Interviewer: The target is the anti-sigma factor antagonist from Treponema, or possibly one domain of it: MTITENKSSNSLELVISGRLDTGTAPELEAKLKQIDKDTQTLYLNLQNIQYISSAGLRVVLLAHKLMLPTGGKMIIRSPSAFTKQVLEATGMDSILTVE

The starting nanobody is: QVQLVESGGGLVQAGGSLRLSCTASGRTSGTLYMAWFRQAPGKEREFLATVIWSNGKTYYMDSVKGRFTISRDKGKNTVYLQMDSLKPEDTAVYYCTAMRGGEDLPEYWGQGTQVTVSS

Predicted complex (target, then binder):
Amino acid sequence: MTITENKSSNSLELVISGRLDTGTAPELEAKLKQIDKDTQTLYLNLQNIQYISSAGLRVVLLAHKLMLPTGGKMIIRSPSAFTKQVLEATGMDSILTVE
Amino acid sequence: QVQLVESGGGLVQAGGSLRLSCTASGRTSGTLYMAWFRQAPGKEREFLATVIWSNGKTYYMDSVKGRFTISRDKGKNTVYLQMDSLKPEDTAVYYCTAMRGGEDLPEYWGQGTQVTVSS
């Protein structure tokens, strides 16, 4: 798994590649916990994620929850058709913003 | 708890076919998807295909698309992997996995079934 950071004024985009599962989710979690407090918009770009497990979904939910206390938001970009189906099936599409 | 049991593995010649089955037992209500992975000796575990349990939609890695077909039988709590045009590089232990709905989104793995493709 690779994570590419794209910063702009008050936003951060994390472009994540590979699988988001039990073996890889901790690396993303560690990155999320280091995000500058000034970040107003966090983008998780999932265009290069082919598979997401329950561990991956928990880290996505963590990203959403980390943005709440600061008044910011987390936005998912470009999820695959499979990832979209999983988000719908778990009800996370009603909580998360997907572009 | 959910238990997953794979079957249908074995030895087959290149160009042949096998059909794997994986049957779920226990607390199977609320299954969100089931999927197949494989692991060849000395390699990382590889995702192959998945089926969404409620609507039957399927998704495949490009490496197996056109040769492998995932399907499900909801009444039997069983997912299948039909493997056609097998190559020696398909030799691996094949695992099924399932994710169930609920608060913690529990996920389960089978013990695996060996597939060996001889040249």
């Amino acid at each position: 798994m690779t994570i590419t950071e794209n910063k702009s004024s008050n936003s951060l985009e994390l472009v994540i590649s590979g699988r988001l599962d039990t073996g890889t989710a901790p690396e993303l979690e560690a990155k999320l916990k280091q995000i500058d407090k000034d970040t107003q918009t966090l983008y998780l770009n999932l265009q290069n994620i082919q598979y997401i497990s329950s561990a991956g979904l928990r880290v996505v939910l963590l990203a959403h929850k980390l943005m709440l206390p600061t008044g910011g938001k987390m936005i998912i970009r470009s999820p695959s058709a499979f990832t979209k189906q999983v988000l719908e099936a778990t009800g996370m599409d009603s909580i998360l913003t997907v572009e | 708890q959910v238990q997953l049991v794979e079957s249908g593995g074995g030895l087959v010649q290149a160009g042949g076919s096998l059909r794997l089955s994986c049957t779920a037992s226990g607390r199977t209500s609320g299954t969100l998807y089931m999927a197949w992975f494989r692991q060849a000796p000395g390699k990382e575990r590889e995702f192959l295909a998945t089926v969404i349990w409620s609507n039957g939609k399927t998704y495949y890695m490009d490496s197996v698309k056109g040769r492998f077909t995932i399907s499900r039988d909801k009444g039997k709590n069983t997912v299948y992997l039909q493997m056609d045009s097998l190559k020696p590089e398909d030799t691996a232990v094949y695992y099924c996995t399932a994710m169930r709905g609920g608060e913690d989104l529990p996920e389960y793995w089978g013990q695996g079934t060996q597939v060996t493709v001889s040249s």

Designer: Every structure and effect discussed here is a prediction, and none rests on a binding measurement.

Interviewer: Numbering sequentially along each chain, the first design swaps E107→N in the binder's CDR3. What does that do?

Designer: The glutamate hydrogen-bonds to target S54. Replacing it is predicted to destabilize the complex greatly, and no reliable pose emerges. Asparagine may lack the reach or charge this polar site needs. The starting design remains the template, the best so far, on which each new design is built.

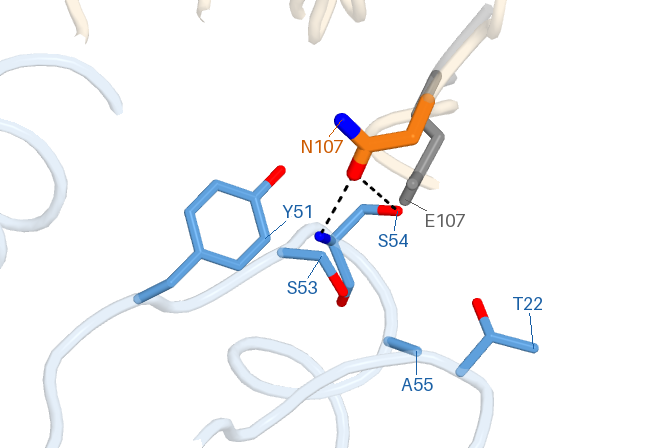
E107→N near target T22, S53 and S54, with the old side chain gray, the new one orange and target residues blue. These views use one predicted model apiece and draw its polar contacts as dashes; the text goes by what most predictions agree on, which may be fewer bonds.

Interviewer: What about N55→T with Y59→V, both in CDR2?

Designer: N55 hydrogen-bonds to target Q85, and Y59 lies against target A81 and F82. Predicted affinity falls sharply, leaving the binding mode uncertain. The branched replacements may not reach that helix, though I can't divide the blame between them.

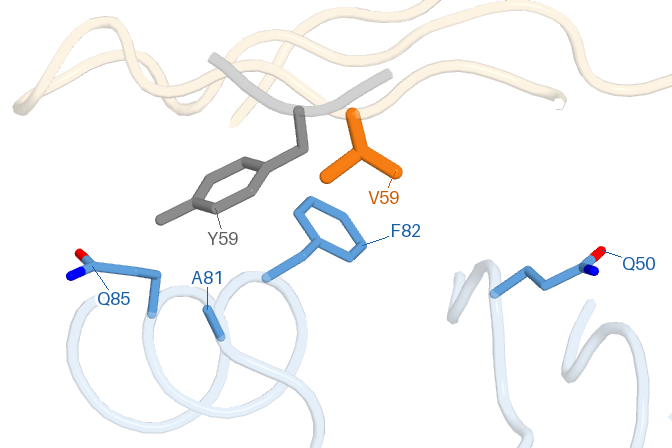
Y59→V beside target A81, F82 and Q85.

Interviewer: And Y33→N in CDR1, G56→D in CDR2 and L105→F in CDR3?

Designer: Y33 rests against target Y51, F82 and V86, and hydrogen-bonds to target Y51 and the backbone of target I52. G56 has no lasting contact. L105 touches target L57 and T90, while its backbone bonds to target S54. This design is predicted to bind more weakly and has no dependable pose. Losing the well-connected tyrosine is a plausible cause, but any of the swaps could contribute.

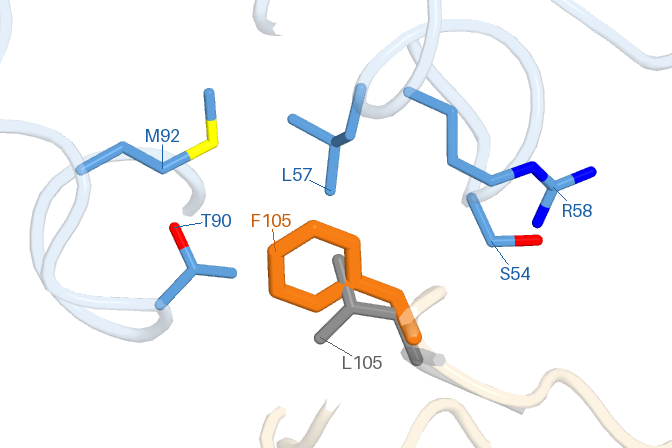
L105→F among target S54, L57, R58 and T90.

Interviewer: Suppose the only swap is L105→T.

Designer: That removes the leucine lying against target L57 and T90. The calculation strongly favors it, and it becomes the template. T105 keeps the backbone bond to target S54 but gives up the packing. Binder E107 moves from S54 to target T22, bonding to its side chain and backbone, while binder D104 loses a backbone bond to target R58. My inference is that a smaller residue lets CDR3 settle into a better position.

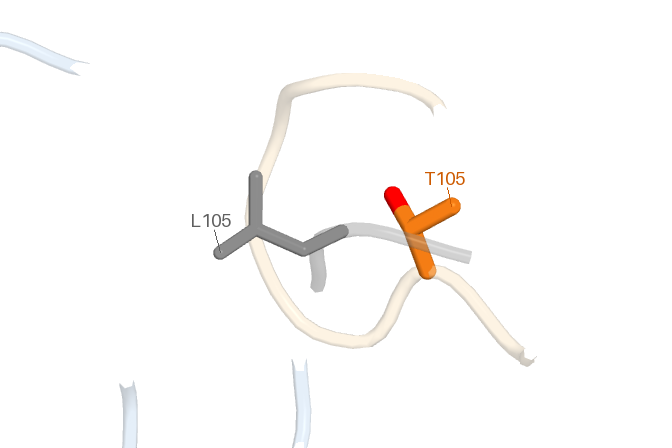
An overlay of the binder before and after L105→T, with no target residue near enough to draw.

Interviewer: How do Y33→D, K57→N in CDR2, and E107→L fare together?

Designer: Y33 sits against the target's Y51, F82 and V86, K57 grazes target Q85, and E107 now bonds to target T22 and S53. The combination is heavily disfavored by the calculation, with no trustworthy pose. It puts a charge against a largely nonpolar patch and a nonpolar side chain against hydroxyl groups, and either could be costly.

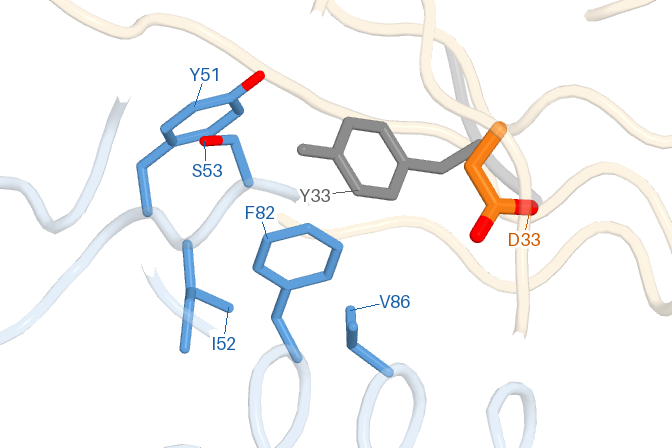
Y33→D in an overlay with target Y51, I52, F82 and V86.

Interviewer: What if CDR1 takes Y33→M and A35→W?

Designer: Y33 supplies both packing and hydrogen bonds around target Y51, which A35 only brushes. Predicted affinity drops steeply, and the binder's placement becomes unclear. Methionine cannot reproduce the tyrosine's hydroxyl bonding, and tryptophan may be too large for an alanine's space.

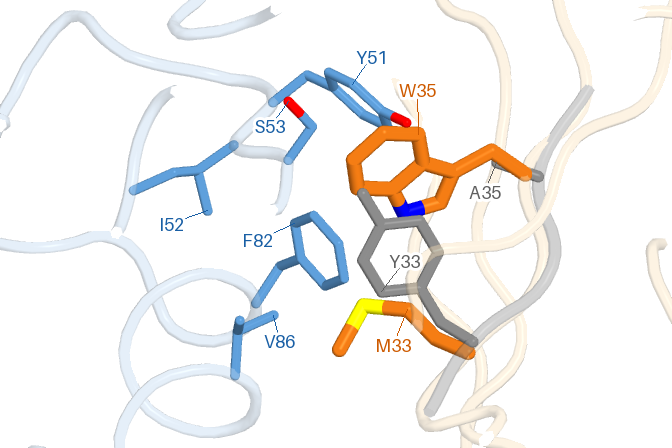
Y33→M and A35→W in an overlay with target Y51, F82 and V86.

Interviewer: What happens with D104→N alone, in CDR3?

Designer: In this template D104 has no stable partner on the target. The swap is predicted to weaken binding, so the aspartate stays. Asparagine finds no partner either, and the contacts don't explain the difference.

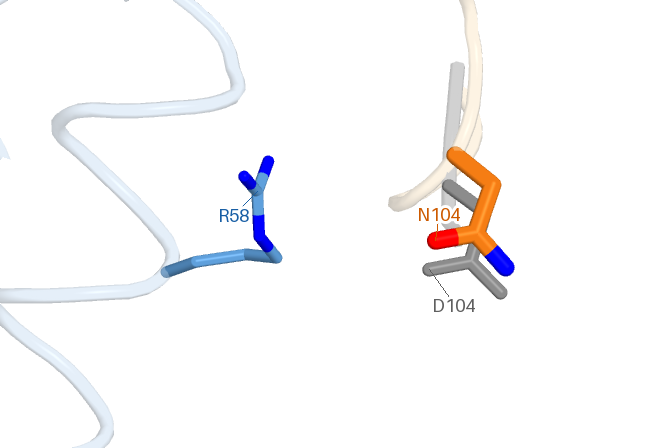
D104→N near target R58.

Interviewer: Next come T31→I, T50→P and R100→L, one in each CDR.

Designer: T50 lies against target F82, while the other two make no persistent contact. Together they are predicted to stabilize the complex, and all three enter the template. P50 still meets F82, and I31 and L100 remain without regular partners. Proline may offer a better nonpolar surface or stiffen the start of CDR2, but this design cannot separate the contributions.

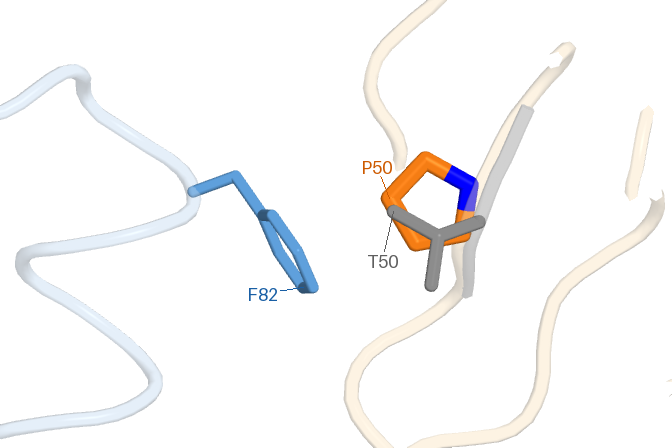
T50→P against target F82.

Interviewer: What does the reverse swap, P50→T, do by itself?

Designer: It takes away the proline touching target F82 while keeping binder I31 and L100. The result is predicted to bind much more weakly. Threonine touches F82 too, so the explanation probably lies in fit or backbone shape. This isolates proline as important in the current template, and it stays.

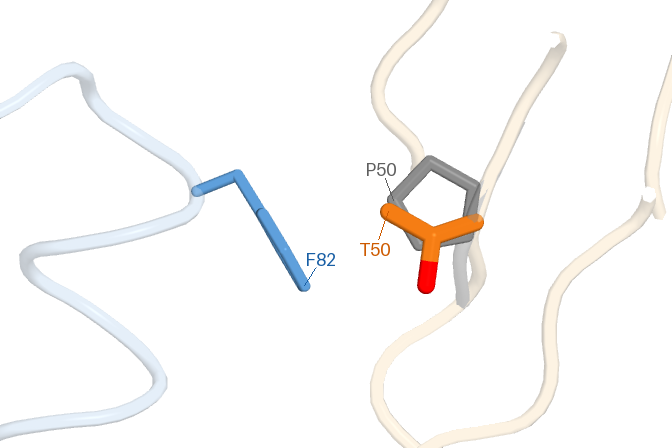
P50→T against target F82.

Interviewer: How about E103→Y with D104→N in CDR3?

Designer: E103 has no consistent contact, but in the present template D104 forms a salt bridge with target R58. Predicted affinity is essentially unchanged, so neither swap is kept. Y103 lies against target L57, R58, L61 and M92 and makes a backbone bond to R58, which N104 only skims. The added packing may offset the lost charge pair. A larger contact surface need not raise predicted affinity.

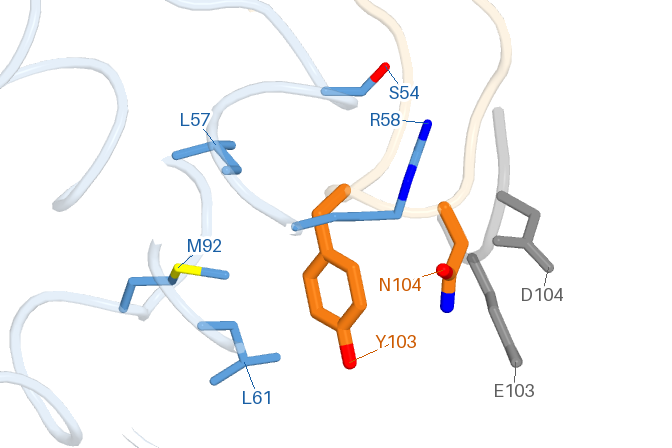
E103→Y and D104→N in an overlay with target L57, R58, L61 and M92.

Interviewer: And I52→E in CDR2, together with D104→A?

Designer: Binder I52 leans on target F82 and Q85, and D104 pairs with target R58. The calculation disfavors this design by a wide margin and gives no convincing pose. A carboxylate beside phenylalanine is probably a poor substitute for isoleucine, although the salt bridge is removed at the same time.

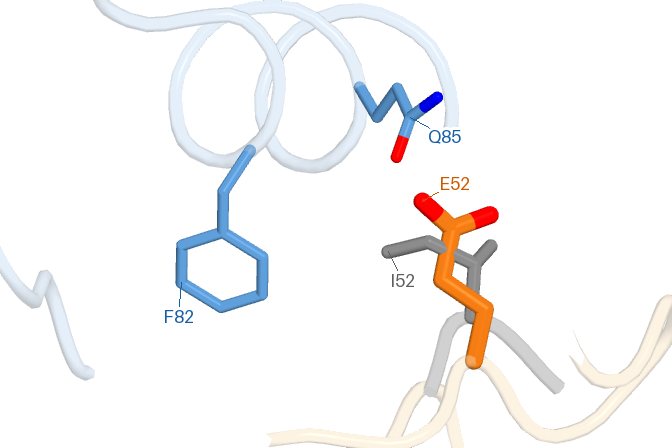
I52→E beside target F82 and Q85.

Interviewer: What about I52→L, K57→S and Y59→T, all in CDR2?

Designer: Binder I52 meets target F82 and Q85, K57 brushes Q85, and Y59 spans target A81, F82 and Q85. A large loss of affinity is predicted. L52 and S57 keep similar contacts, but T59 scarcely reaches F82, and binder N55 loses its bond to Q85. The thinner coverage of that helix suggests that the tyrosine's broad ring matters.

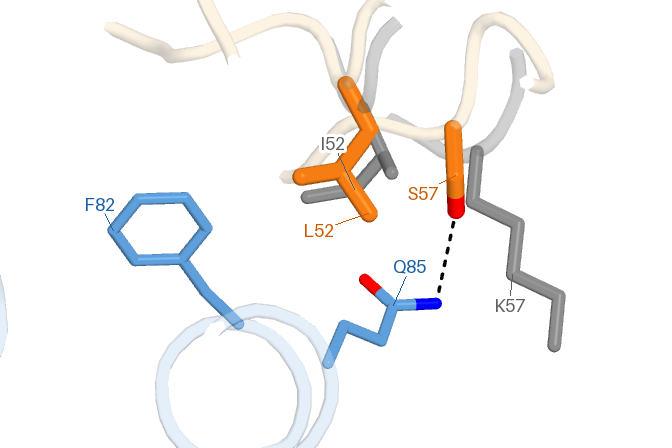
I52→L and K57→S beside target F82 and Q85.

Interviewer: Where do I52→M, Y59→V and E107→L lead?

Designer: The first two residues cover the target helix around F82 and Q85, and E107 bonds to target T22 and S53. The swaps are predicted to destabilize the complex severely, and no pose is well supported. They alter two separate parts of the interface, so lost aromatic packing and lost hydrogen bonds could both be responsible.

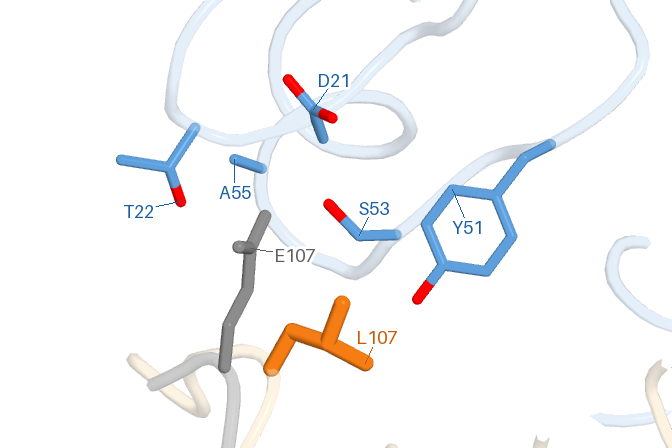
E107→L in an overlay with target D21, T22 and S53.

Interviewer: Consider Y33→T, P50→R and I52→V.

Designer: All three of the old binder residues touch target F82, and Y33 also bonds to target Y51. Predicted affinity falls a long way, with no clear binding mode. Shrinking two side chains and adding a long, charged one probably disrupts the nonpolar cradle around F82.

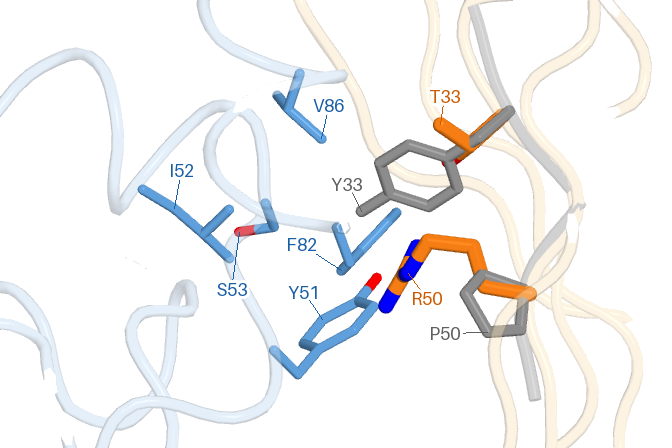
Y33→T and P50→R in an overlay with target Y51, F82 and V86.

Interviewer: What comes of L32→I in CDR1 with D104→N?

Designer: L32 only grazes target A89 and T90, and D104 holds its salt bridge to target R58. This design is predicted to bind more tightly, and both swaps pass into the template. I32 now sits firmly against A89 and T90, while N104 makes just glancing contact with R58. Isoleucine's branching may fit that helix better. Since D104→N alone was disfavored, I32 is the likelier source of the gain, but that comparison used an earlier template and I32 never appears as a lone swap.

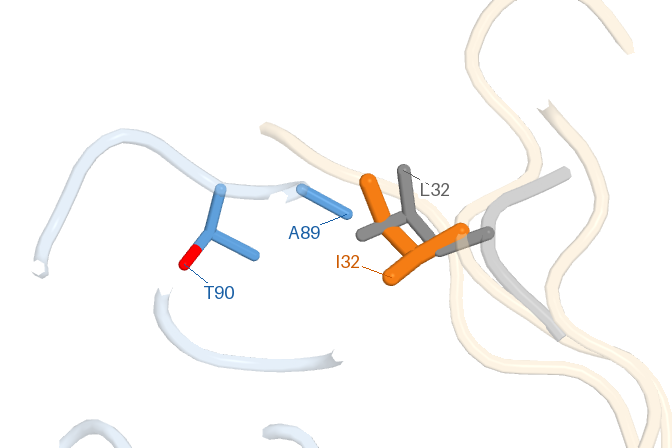
L32→I beside target A89 and T90.

Interviewer: How does the complex respond to K57→R, Y59→V and, in CDR3, P106→I?

Designer: K57 lightly touches target Q85, Y59 covers target A81, F82 and Q85, and P106 skims target S54. The calculation strongly disfavors the set. R57 rests on Q85, I106 still only skims S54, and CDR3 gains contacts with target S54 and L57. However, V59 hardly meets F82, binder N55 loses its bond to Q85, and framework residues F37 and F47 come away from target R19 and F82, respectively. The gains apparently cannot make up for these losses.

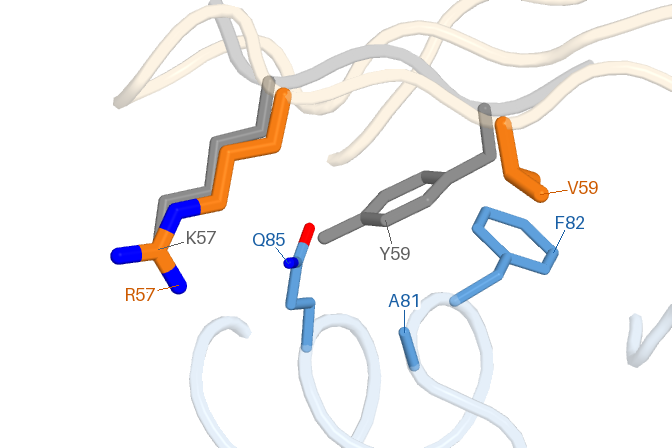
Y59→V and K57→R beside target A81, F82 and Q85.

Interviewer: And Y33→H with N55→L?

Designer: Y33 bridges target Y51, I52, F82 and V86, and N55 bonds to target Q85. Much weaker binding is predicted. Histidine keeps the packing on Y51 and F82 and the bond to the target's I52 backbone, but loses V86 and the bond to Y51. L55 has no polar side chain to offer Q85. Binder Y59 also leaves A81 and Q85 for the backbone of target Q50, and binder F47 loses F82. The pair seems to loosen the hold on the whole helix.

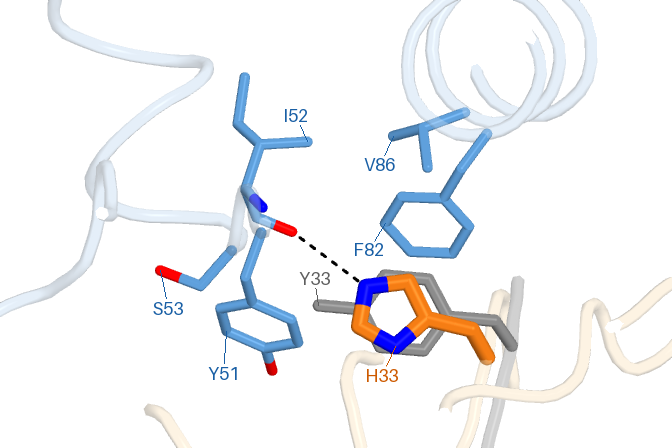
Y33→H among target Y51, I52, F82 and V86.

Interviewer: What does T105→P do?

Designer: T105 now bonds through its backbone to target S54 and R58. The calculation is about indifferent to the swap, so threonine stays. P105 keeps the S54 bond and packs there, and although its own bond to R58 is gone, binder N104 gains one. The position seems to accept either compact side chain, with the loop rearranging its bonds.

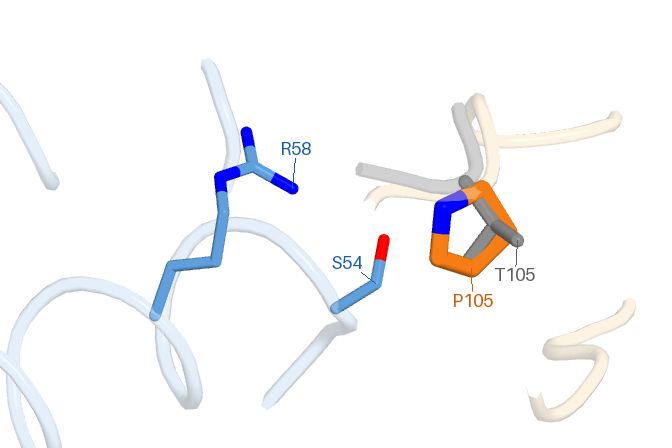
T105→P near target S54 and R58.

Interviewer: What about I52→L with Y59→R?

Designer: Both old residues lie on target F82 and Q85, and Y59 also reaches target A81. The pair is predicted to destabilize the complex substantially. L52 retains the isoleucine's contacts, but R59 turns toward target Q50, bonding to its backbone and that of target I49. Binder M99 gains contact with target L57, while binder F47, N55 and T105 lose their links to target F82, Q85 and S54, respectively. The new bonds probably cannot replace a ring lying along the helix.

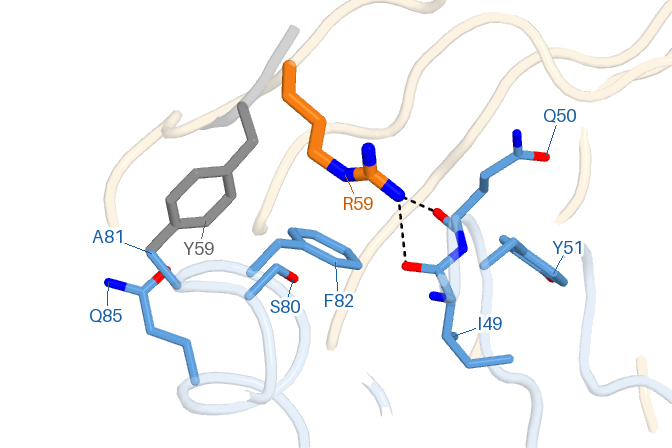
Y59→R among target I49, Q50, A81, F82 and Q85.

Interviewer: Which design comes out best overall?

Designer: The template carrying T31→I, L32→I, T50→P, R100→L, D104→N and L105→T. It has a confidently modelled interface and is predicted to bind far more tightly than the start. Its sequence is: QVQLVESGGGLVQAGGSLRLSCTASGRTSGIIYMAWFRQAPGKEREFLAPVIWSNGKTYYMDSVKGRFTISRDKGKNTVYLQMDSLKPEDTAVYYCTAMLGGENTPEYWGQGTQVTVSS

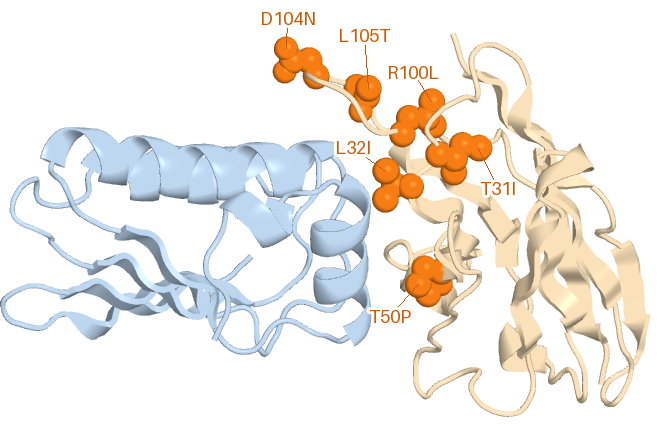
The final complex, with the target pale blue, the binder pale orange and the side chains that differ from the start as orange spheres.

Interviewer: What does this target want from a binder?

Designer: The predictions favor a nonpolar, partly aromatic surface around target Y51 and F82. Binder Y33 contributes a ring and hydrogen bonding, supported by framework F37 and F47. Proline at 50, isoleucine at 52 and tyrosine at 59 surround F82, with N55 bonding to target Q85 and I32 fitting against target A89 and T90. In CDR3, they favor M99 against target S53, S54 and V86, a compact threonine or proline at 105, and glutamate at 107 for target T22 and S53. The salt bridge to target R58 appears dispensable.

They argue against threonine at 50, leucine at 105 and asparagine at 107, each compared through a single swap. Every design that replaces binder Y33, I52, N55 or Y59 is also disfavored, although always with other swaps present. The calculations therefore favor keeping that cluster intact, without added charges or shortened side chains, and refining the fit around it.